Redesigning a minibinder against a Rhizobium GFA family protein

The target was a GFA family protein from Rhizobium, or possibly one domain of it: MEGVDEDRGSCRCGQVTLKVKSRPLMTMACHCKGCQRMTASAYSLSALFPDDCVEITGLVPVIGGMHGELRHHFCPQCLSWIFTRAEMMGPLINIRATMLDSTAELAPFIETCVAEKLPWVTVPARHSYAQFPLMEDFPKLMGEFAETCA

The starting design was a minibinder of 94 residues: GDDADDAVLRALLRFPYRLLRPPMRAFLRRRGIPVDGDDLDDDVANRVVRLVIRIYDNGDDDDDVPEEEAEVLEMIRIAYRISRRQRAWRRARR

Modelled complex:
Amino acid sequence: MEGVDEDRGSCRCGQVTLKVKSRPLMTMACHCKGCQRMTASAYSLSALFPDDCVEITGLVPVIGGMHGELRHHFCPQCLSWIFTRAEMMGPLINIRATMLDSTAELAPFIETCVAEKLPWVTVPARHSYAQFPLMEDFPKLMGEFAETCA
Amino acid sequence: GDDADDAVLRALLRFPYRLLRPPMRAFLRRRGIPVDGDDLDDDVANRVVRLVIRIYDNGDDDDDVPEEEAEVLEMIRIAYRISRRQRAWRRARR
Repeated sequence: MEGVDEDRGSCRCGQVTLKVKSRPLMTMACHCKGCQRMTASAYSLSALFPDDCVEITGLVPVIGGMHGELRHHFCPQCLSWIFTRAEMMGPLINIRATMLDSTAELAPFIETCVAEKLPWVTVPARHSYAQFPLMEDFPKLMGEFAETCA
Repeated sequence: GDDADDAVLRALLRFPYRLLRPPMRAFLRRRGIPVDGDDLDDDVANRVVRLVIRIYDNGDDDDDVPEEEAEVLEMIRIAYRISRRQRAWRRARR
């Protein structure tokens, strides 16, 4: 894969496709009950990117799973949860990591909402939060994450 | 291929603006970039990117920063360093 500076992905049916032109700024496992319900699994795995580094093509995603300011986007055909945007996130987009071809390289660096974690789940996160890290601490966490991506 | 590196830095520089708006505005105003809105618009964000690149690519650290701007400078340095690690990653995969 020499000379390739993009990563790719898609929803389950392939009708919404992704191109990503940067490394993630953070990888996260969220244990909250909402994420459990939306994924039908123990947690959601996500990777955070600058919005300008992500191209989304194909079918136009639909908004669902409404929770406050969060806008979760799904493939209109297969209902895969693909990404989330929010006003508070500004120019960042949170991609569901399993929609990316590189998922095996996207182990969670932090885990959030551990207070709601299923007791039999363990993930290899370096930092664990009962709820969420403070917003003012997040740039430093991103700096730490960047150092692991030699 | 530097558009992705600029996009990373541009996105990250909006963080200190949203979290530490008054000192970030002061920092930028001292350097000829007045900002009044709740967010950095695209044109202003691009000007800030060029400023940061000029400062840190030239090794021109700002030593005379008021104390109230120190946290903003820390966030800016983090953003710059992340952008440089992204560039190194892209070059290693070529």

None of these binders was made or tested, so every structure and binding outcome here is a computed prediction.

1. The first candidate changed R to Q at position 10, in the binder's first helix, where the arginine formed a salt bridge with target D52. With this replacement, binding was predicted to weaken. The glutamine found no steady partner, which suggests that a neutral amide was a poor substitute for a positive charge beside that aspartate. The starting design remained the parent, the best design so far and the basis for the next candidate.

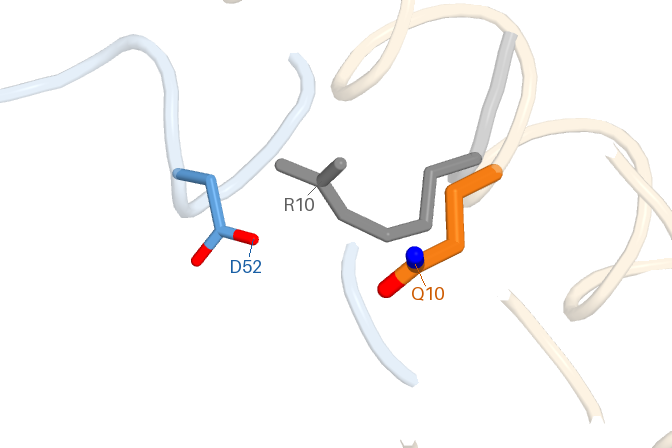
Binder R to Q at position 10 beside target D52, with the old side chain gray, the new one orange and target residues blue. Here and below, any dashes link polar atoms that lie close in one sampled model; the discussion ignores those that don't recur across predictions.

2. Next came A to V at position 4, F to Y at 15 and Q to N at 86. Binder A4 rested on target K21, and binder F15 sat among the target's L92, M135, F138, P139 and M142. In helix 4, binder Q86 lay against target R23 and hydrogen-bonded to its backbone. The prediction placed this candidate far below the parent. The valine lost steady contact and the tyrosine kept only target F138 and P139, while the asparagine preserved the backbone bond and added target S22. A hydroxyl may have suited the greasy patch poorly, though its effect was not isolated.

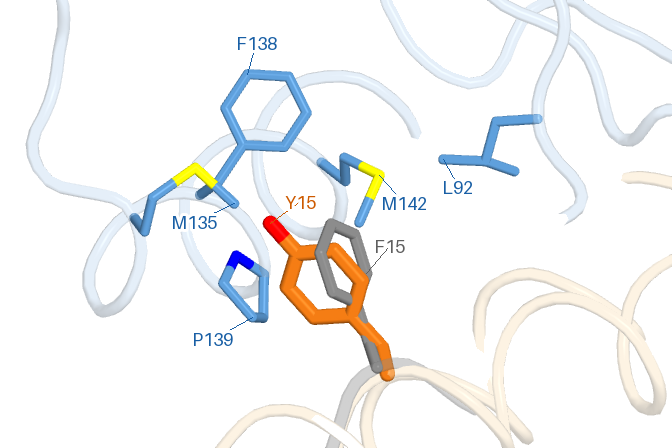
Binder F to Y at position 15, with target L92, M135, F138, P139 and M142.

3. R to Q at position 94 altered the binder's last residue, which only grazed target E2 and G3. What came of it was no real shift in predicted binding, and the parent stayed. The glutamine brushed target G3, and neighboring binder R93 settled against target D5. A terminal charge so loosely engaged probably contributed little.

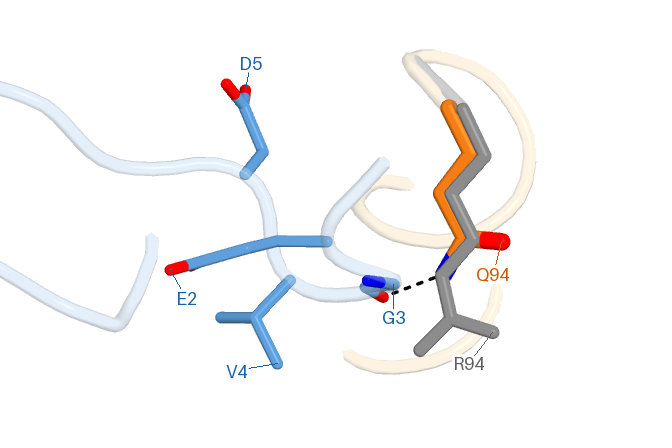
Binder R to Q at position 94, with target E2, G3, V4 and D5.

4. This candidate combined F to M at position 15, R to G at 18 and W to E at 89. The phenylalanine occupied the target's hydrophobic patch, the arginine skimmed target E87 and M88, and the tryptophan leaned on target S22 and R23. With all three applied, binding was expected to weaken sharply. The binder could no longer be placed reliably on the target. Losing two aromatic surfaces and putting a flexible glycine into a helix were both plausible causes.

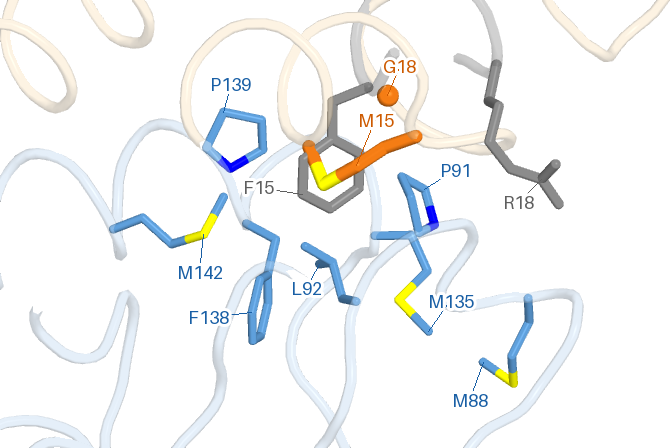
Binder F to M at position 15 and R to G at 18, with target residues including M88, L92, M135 and F138.

5. Two replacements fell in helix 4: M to Q at position 75 and Q to H at 86. The methionine touched target P139, and the original glutamine held the backbone of target R23. Modelling put the pair well below the parent. Binder Q75 still touched the proline, but the histidine left target R23 for S22. The missing hydrogen bond was the likelier culprit, although the two changes were not separated.

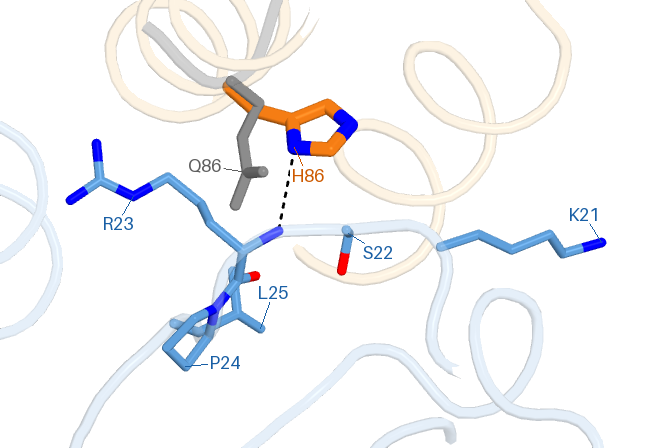
Binder Q to H at position 86, with target K21 through L25.

6. V to A at position 49, in helix 3, came with D to A at 63, in a loop. Neither original residue had a lasting contact with the target. Introducing them left predicted binding about where it was, and they were not kept. Neither alanine engaged the target, so trimming these side chains presumably took nothing from the interface.

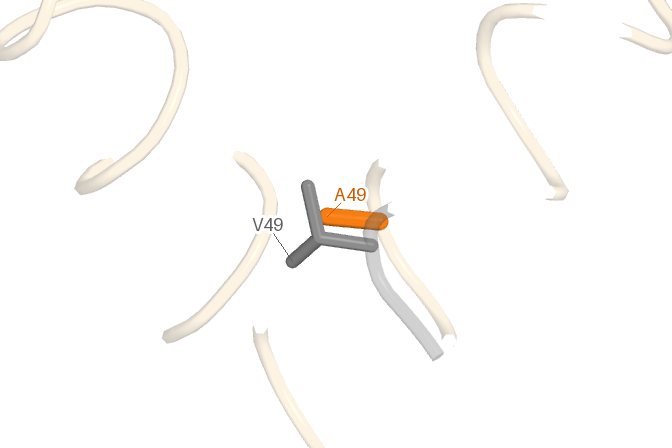
Binder V to A at position 49, with no target residue near enough to draw.

7. Q to Y at position 86 was tried alone, replacing the amide that bonded to the backbone of target R23. With the tyrosine in place, the hold on the target was predicted to become much weaker. No dependable bound arrangement emerged. The bulky ring probably could neither fit the glutamine's space nor reproduce its hydrogen-bonding geometry.

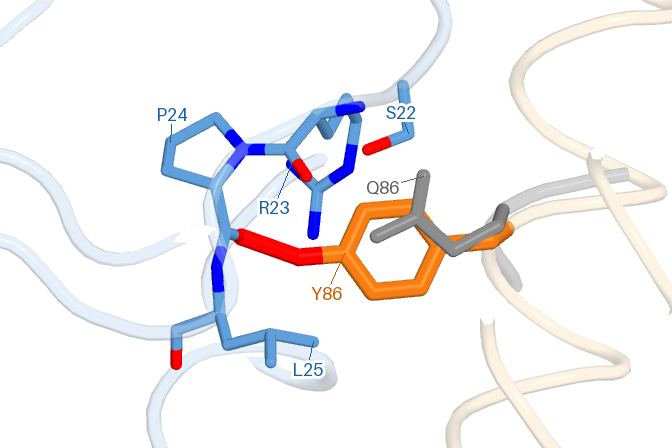
Binder Q to Y at position 86, with target S22, R23, P24 and L25.

8. P to I at position 16 was paired with M to Q at 75. The proline, in helix 1, had no steady target contact, while the methionine lay on target P139. The prediction ranked this candidate above the parent, and both replacements were carried forward. Binder Q75 kept that contact and added a hydrogen bond to the backbone of target E136. The isoleucine stayed off the target, but nearby binder A11 met target P91, and binder R18 gained a salt bridge to target E87 and contact with G90. Binder R81 lost its bridge to target E147. Removing a proline may have regularized helix 1, though either replacement could have supplied the gain.

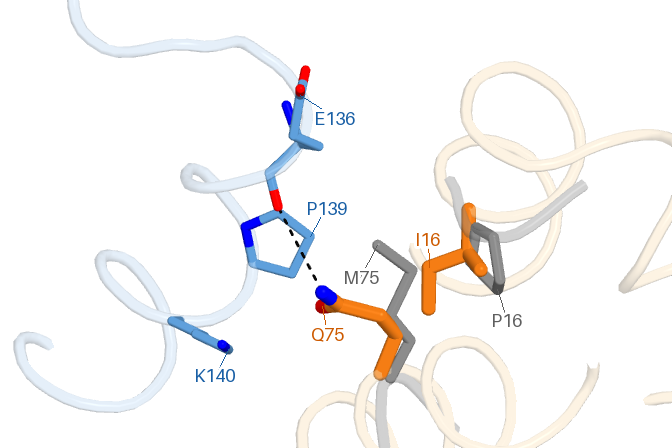
Binder M to Q at position 75 and P to I at 16, with target E136, P139 and K140.

9. The next set was M to F at position 24, D to E at 43 and R to K at 85. The first two sites, in helices 2 and 3, did not engage the target; the arginine touched target A146 and E147 and bonded to the A146 backbone. Together they brought an improvement in predicted binding and formed the new parent. The lysine stayed against target A146 and made a salt bridge with E147, as binder R81 again did. Binder F15 reached target M89, binder R90 traded a backbone bond with target K21 for contact with D5, and binder W89 left that aspartate. Better charge pairing may have helped, as might indirect effects from binder F24 and E43, which remained off the interface.

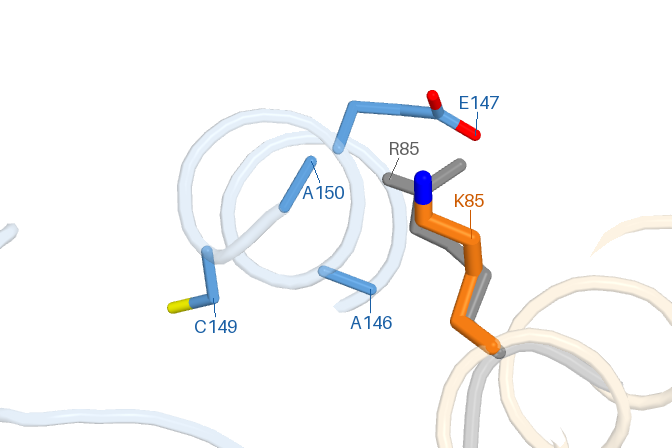
Binder R to K at position 85, with target A146, E147, C149 and A150.

10. F to I at position 15 came with Q to L at 86. The phenylalanine's patch now included target M89 and P91, and the glutamine still held target R23. With both replaced, binding was expected to fall steeply. The complex had no trustworthy predicted geometry, but a reasonable inference is that branched aliphatic side chains could not stand in for the broad ring, the hydrogen-bonding amide, or both.

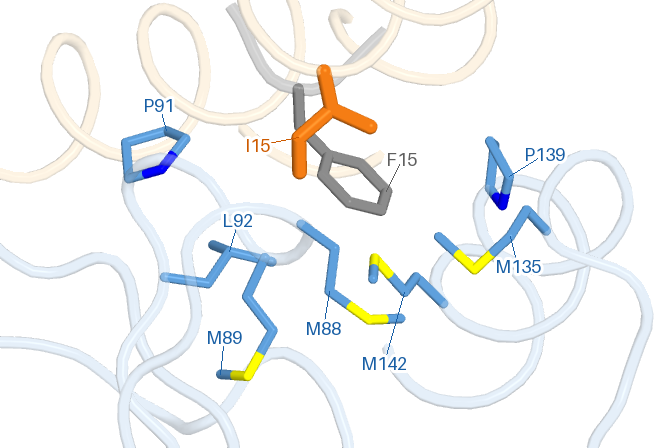
Binder F to I at position 15, with target residues including M89, P91, L92, M135 and M142.

11. Three side chains were shortened: A to G at position 7, I to V at 78 and Q to N at 86. The alanine grazed target P50 and C53, the isoleucine rested on target P139 and K140, and the glutamine bonded to target R23. Computed binding came out below the parent's. The glycine only brushed target P50, and the valine scarcely reached target P139 and G143. The asparagine kept the backbone bond but leaned on target S22 instead. Looser packing or a more flexible first helix could explain the decline.

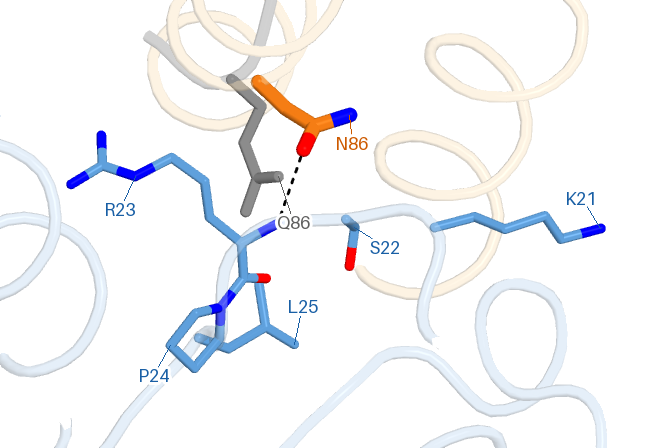
Binder Q to N at position 86, with target K21 through L25.

12. V to A at position 49 returned on its own, at a site still without steady target contact. The result was essentially no change in predicted binding, so the valine stayed. The alanine was equally uninvolved, and binder R90 slipped off target D5 at little apparent cost, suggesting that this contact was dispensable.

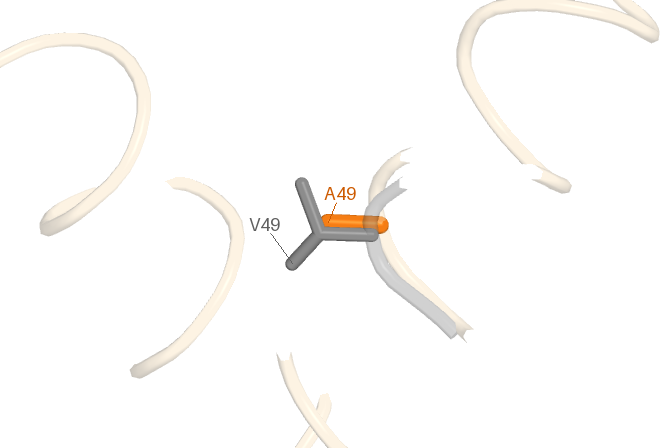
Binder V to A at position 49, too far from the target for its residues to be shown.

13. L to N at position 20 changed a loop residue just after helix 1 that had no lasting target contact. With this replacement, binding was predicted to strengthen, and the candidate became the parent. The contacts did not explain why: the asparagine made no steady ones, and binder R90 lost its contact with target D5. A polar residue comfortable in turns may simply have suited the loop better.

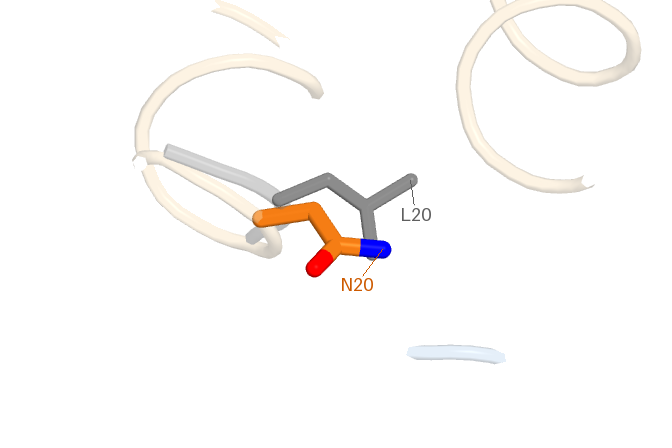
Binder L to N at position 20, with no target residue close enough to show.

14. R to P at position 14 accompanied F to K at 15. The arginine lay against target P91, and the phenylalanine filled the adjoining hydrophobic patch. Modelling placed this candidate far beneath the parent. The new proline lost contact, while the lysine touched target L92 and bonded to the M88 backbone. Binder R10, A11 and L12 also lost their respective contacts with target D52, P91 and L25. A helix breaker beside a charge in oily surroundings probably unsettled this whole stretch.

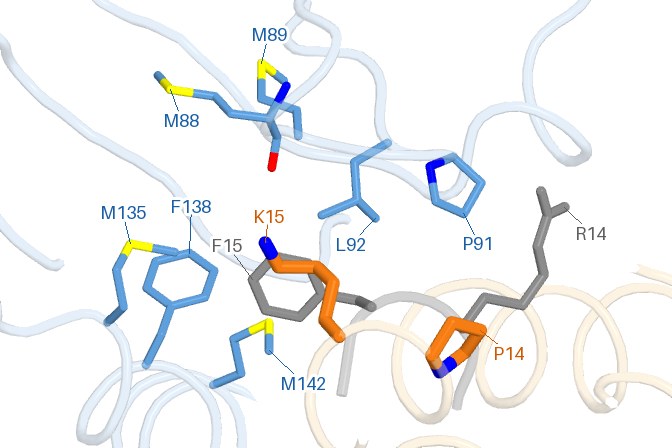
Binder F to K at position 15 and R to P at 14, with target residues including M88, P91 and L92.

15. A to L at position 11 enlarged a helix 1 residue nestled against target P50 and P91. Introducing it gave a large decline in predicted binding. The leucine kept both prolines and added target L92, but binder R10 lost its salt bridge, binder R14 left target P91, and binder F15 left target M89. The extra bulk seems to have acted as a wedge, gaining contact at its neighbors' expense.

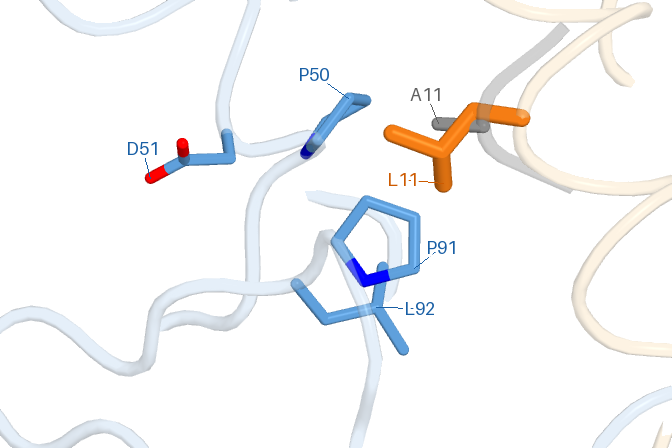
Binder A to L at position 11, with target P50, D51, P91 and L92.

16. This candidate carried A to F at position 11, F to Y at 15 and R to M at 90. The alanine sat by target P50 and P91, the phenylalanine lay in the hydrophobic patch, and the arginine skimmed target D5, K21 and S22. With these applied, binding was expected to weaken greatly. Binder F11 spread onto target L25, G90 and L92, while the tyrosine bonded to the backbone of target M135 but lost P91, L92 and M142. The new methionine only grazed target K21. Binder L12, R14 and R18 all lost interactions, again suggesting crowding along helix 1, though no single replacement could be blamed.

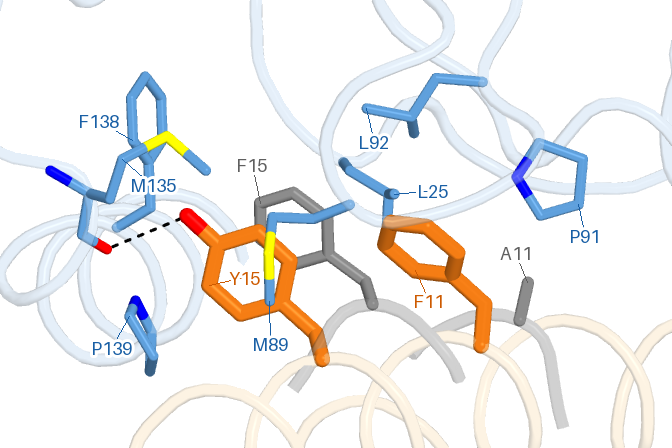
Binder F to Y at position 15 and A to F at 11, with target residues including L25, P91, L92 and M135.

17. Q to L at position 86 was tried by itself, at the glutamine that lay against target R23 and bonded to its backbone. The prediction put it below the parent. The leucine still touched that arginine, but its hydrocarbon side chain could not form the hydrogen bond, which likely accounted for the loss.

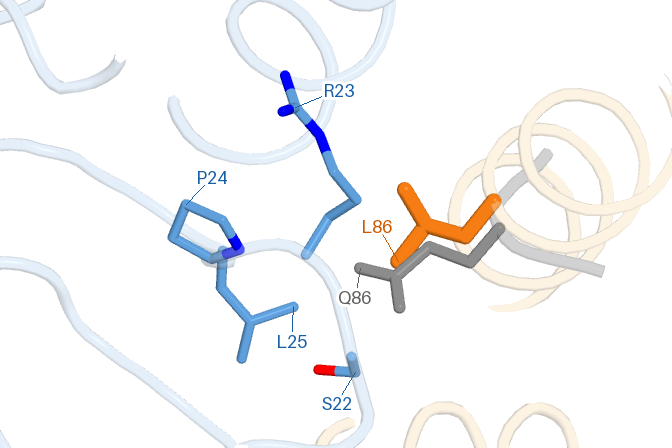
Binder Q to L at position 86, with target S22, R23, P24 and L25.

The best design overall was candidate 13, which had a confidently modelled interface and was predicted to bind far better than the start. It carried P to I at position 16, L to N at 20, M to F at 24, D to E at 43, M to Q at 75 and R to K at 85.

Its sequence was: GDDADDAVLRALLRFIYRLNRPPFRAFLRRRGIPVDGDDLDDEVANRVVRLVIRIYDNGDDDDDVPEEEAEVLEQIRIAYRISRKQRAWRRARR

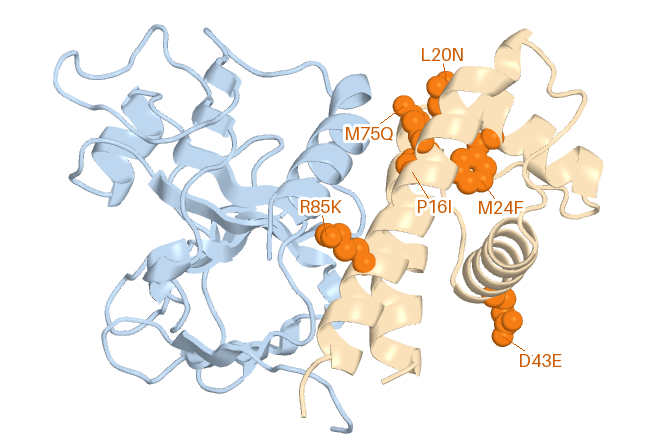
The final complex, with the target pale blue, the binder pale orange and side chains that differ from the start as orange spheres.

Against this target, the predictions favored an interface carried by binder helices 1 and 4. In helix 1, that meant phenylalanine at position 15 for the hydrophobic patch around target L92, M135, F138 and M142, supported by nonpolar binder V8, L12 and L19. They also favored a small alanine at 11 and an arginine at 10 to pair with target D52, while binder R18 paired with target E87.

In helix 4, the clearest preference was glutamine at 86, bonded to the backbone of target R23. Binder I78 and I82 supplied nonpolar packing, and binder W89 lay on that same arginine. Glutamine at 75 near target E136 and lysine at 85 near target E147 belonged to favored combinations, without being shown to help alone. Away from the interface, asparagine was preferred to leucine at 20.

The predictions argued against bulk at position 11, losing the charge at 10 and, less directly, proline or glycine within helix 1. Above all, they favored leaving binder F15 and Q86 in place, since every candidate that replaced either was predicted to bind less well.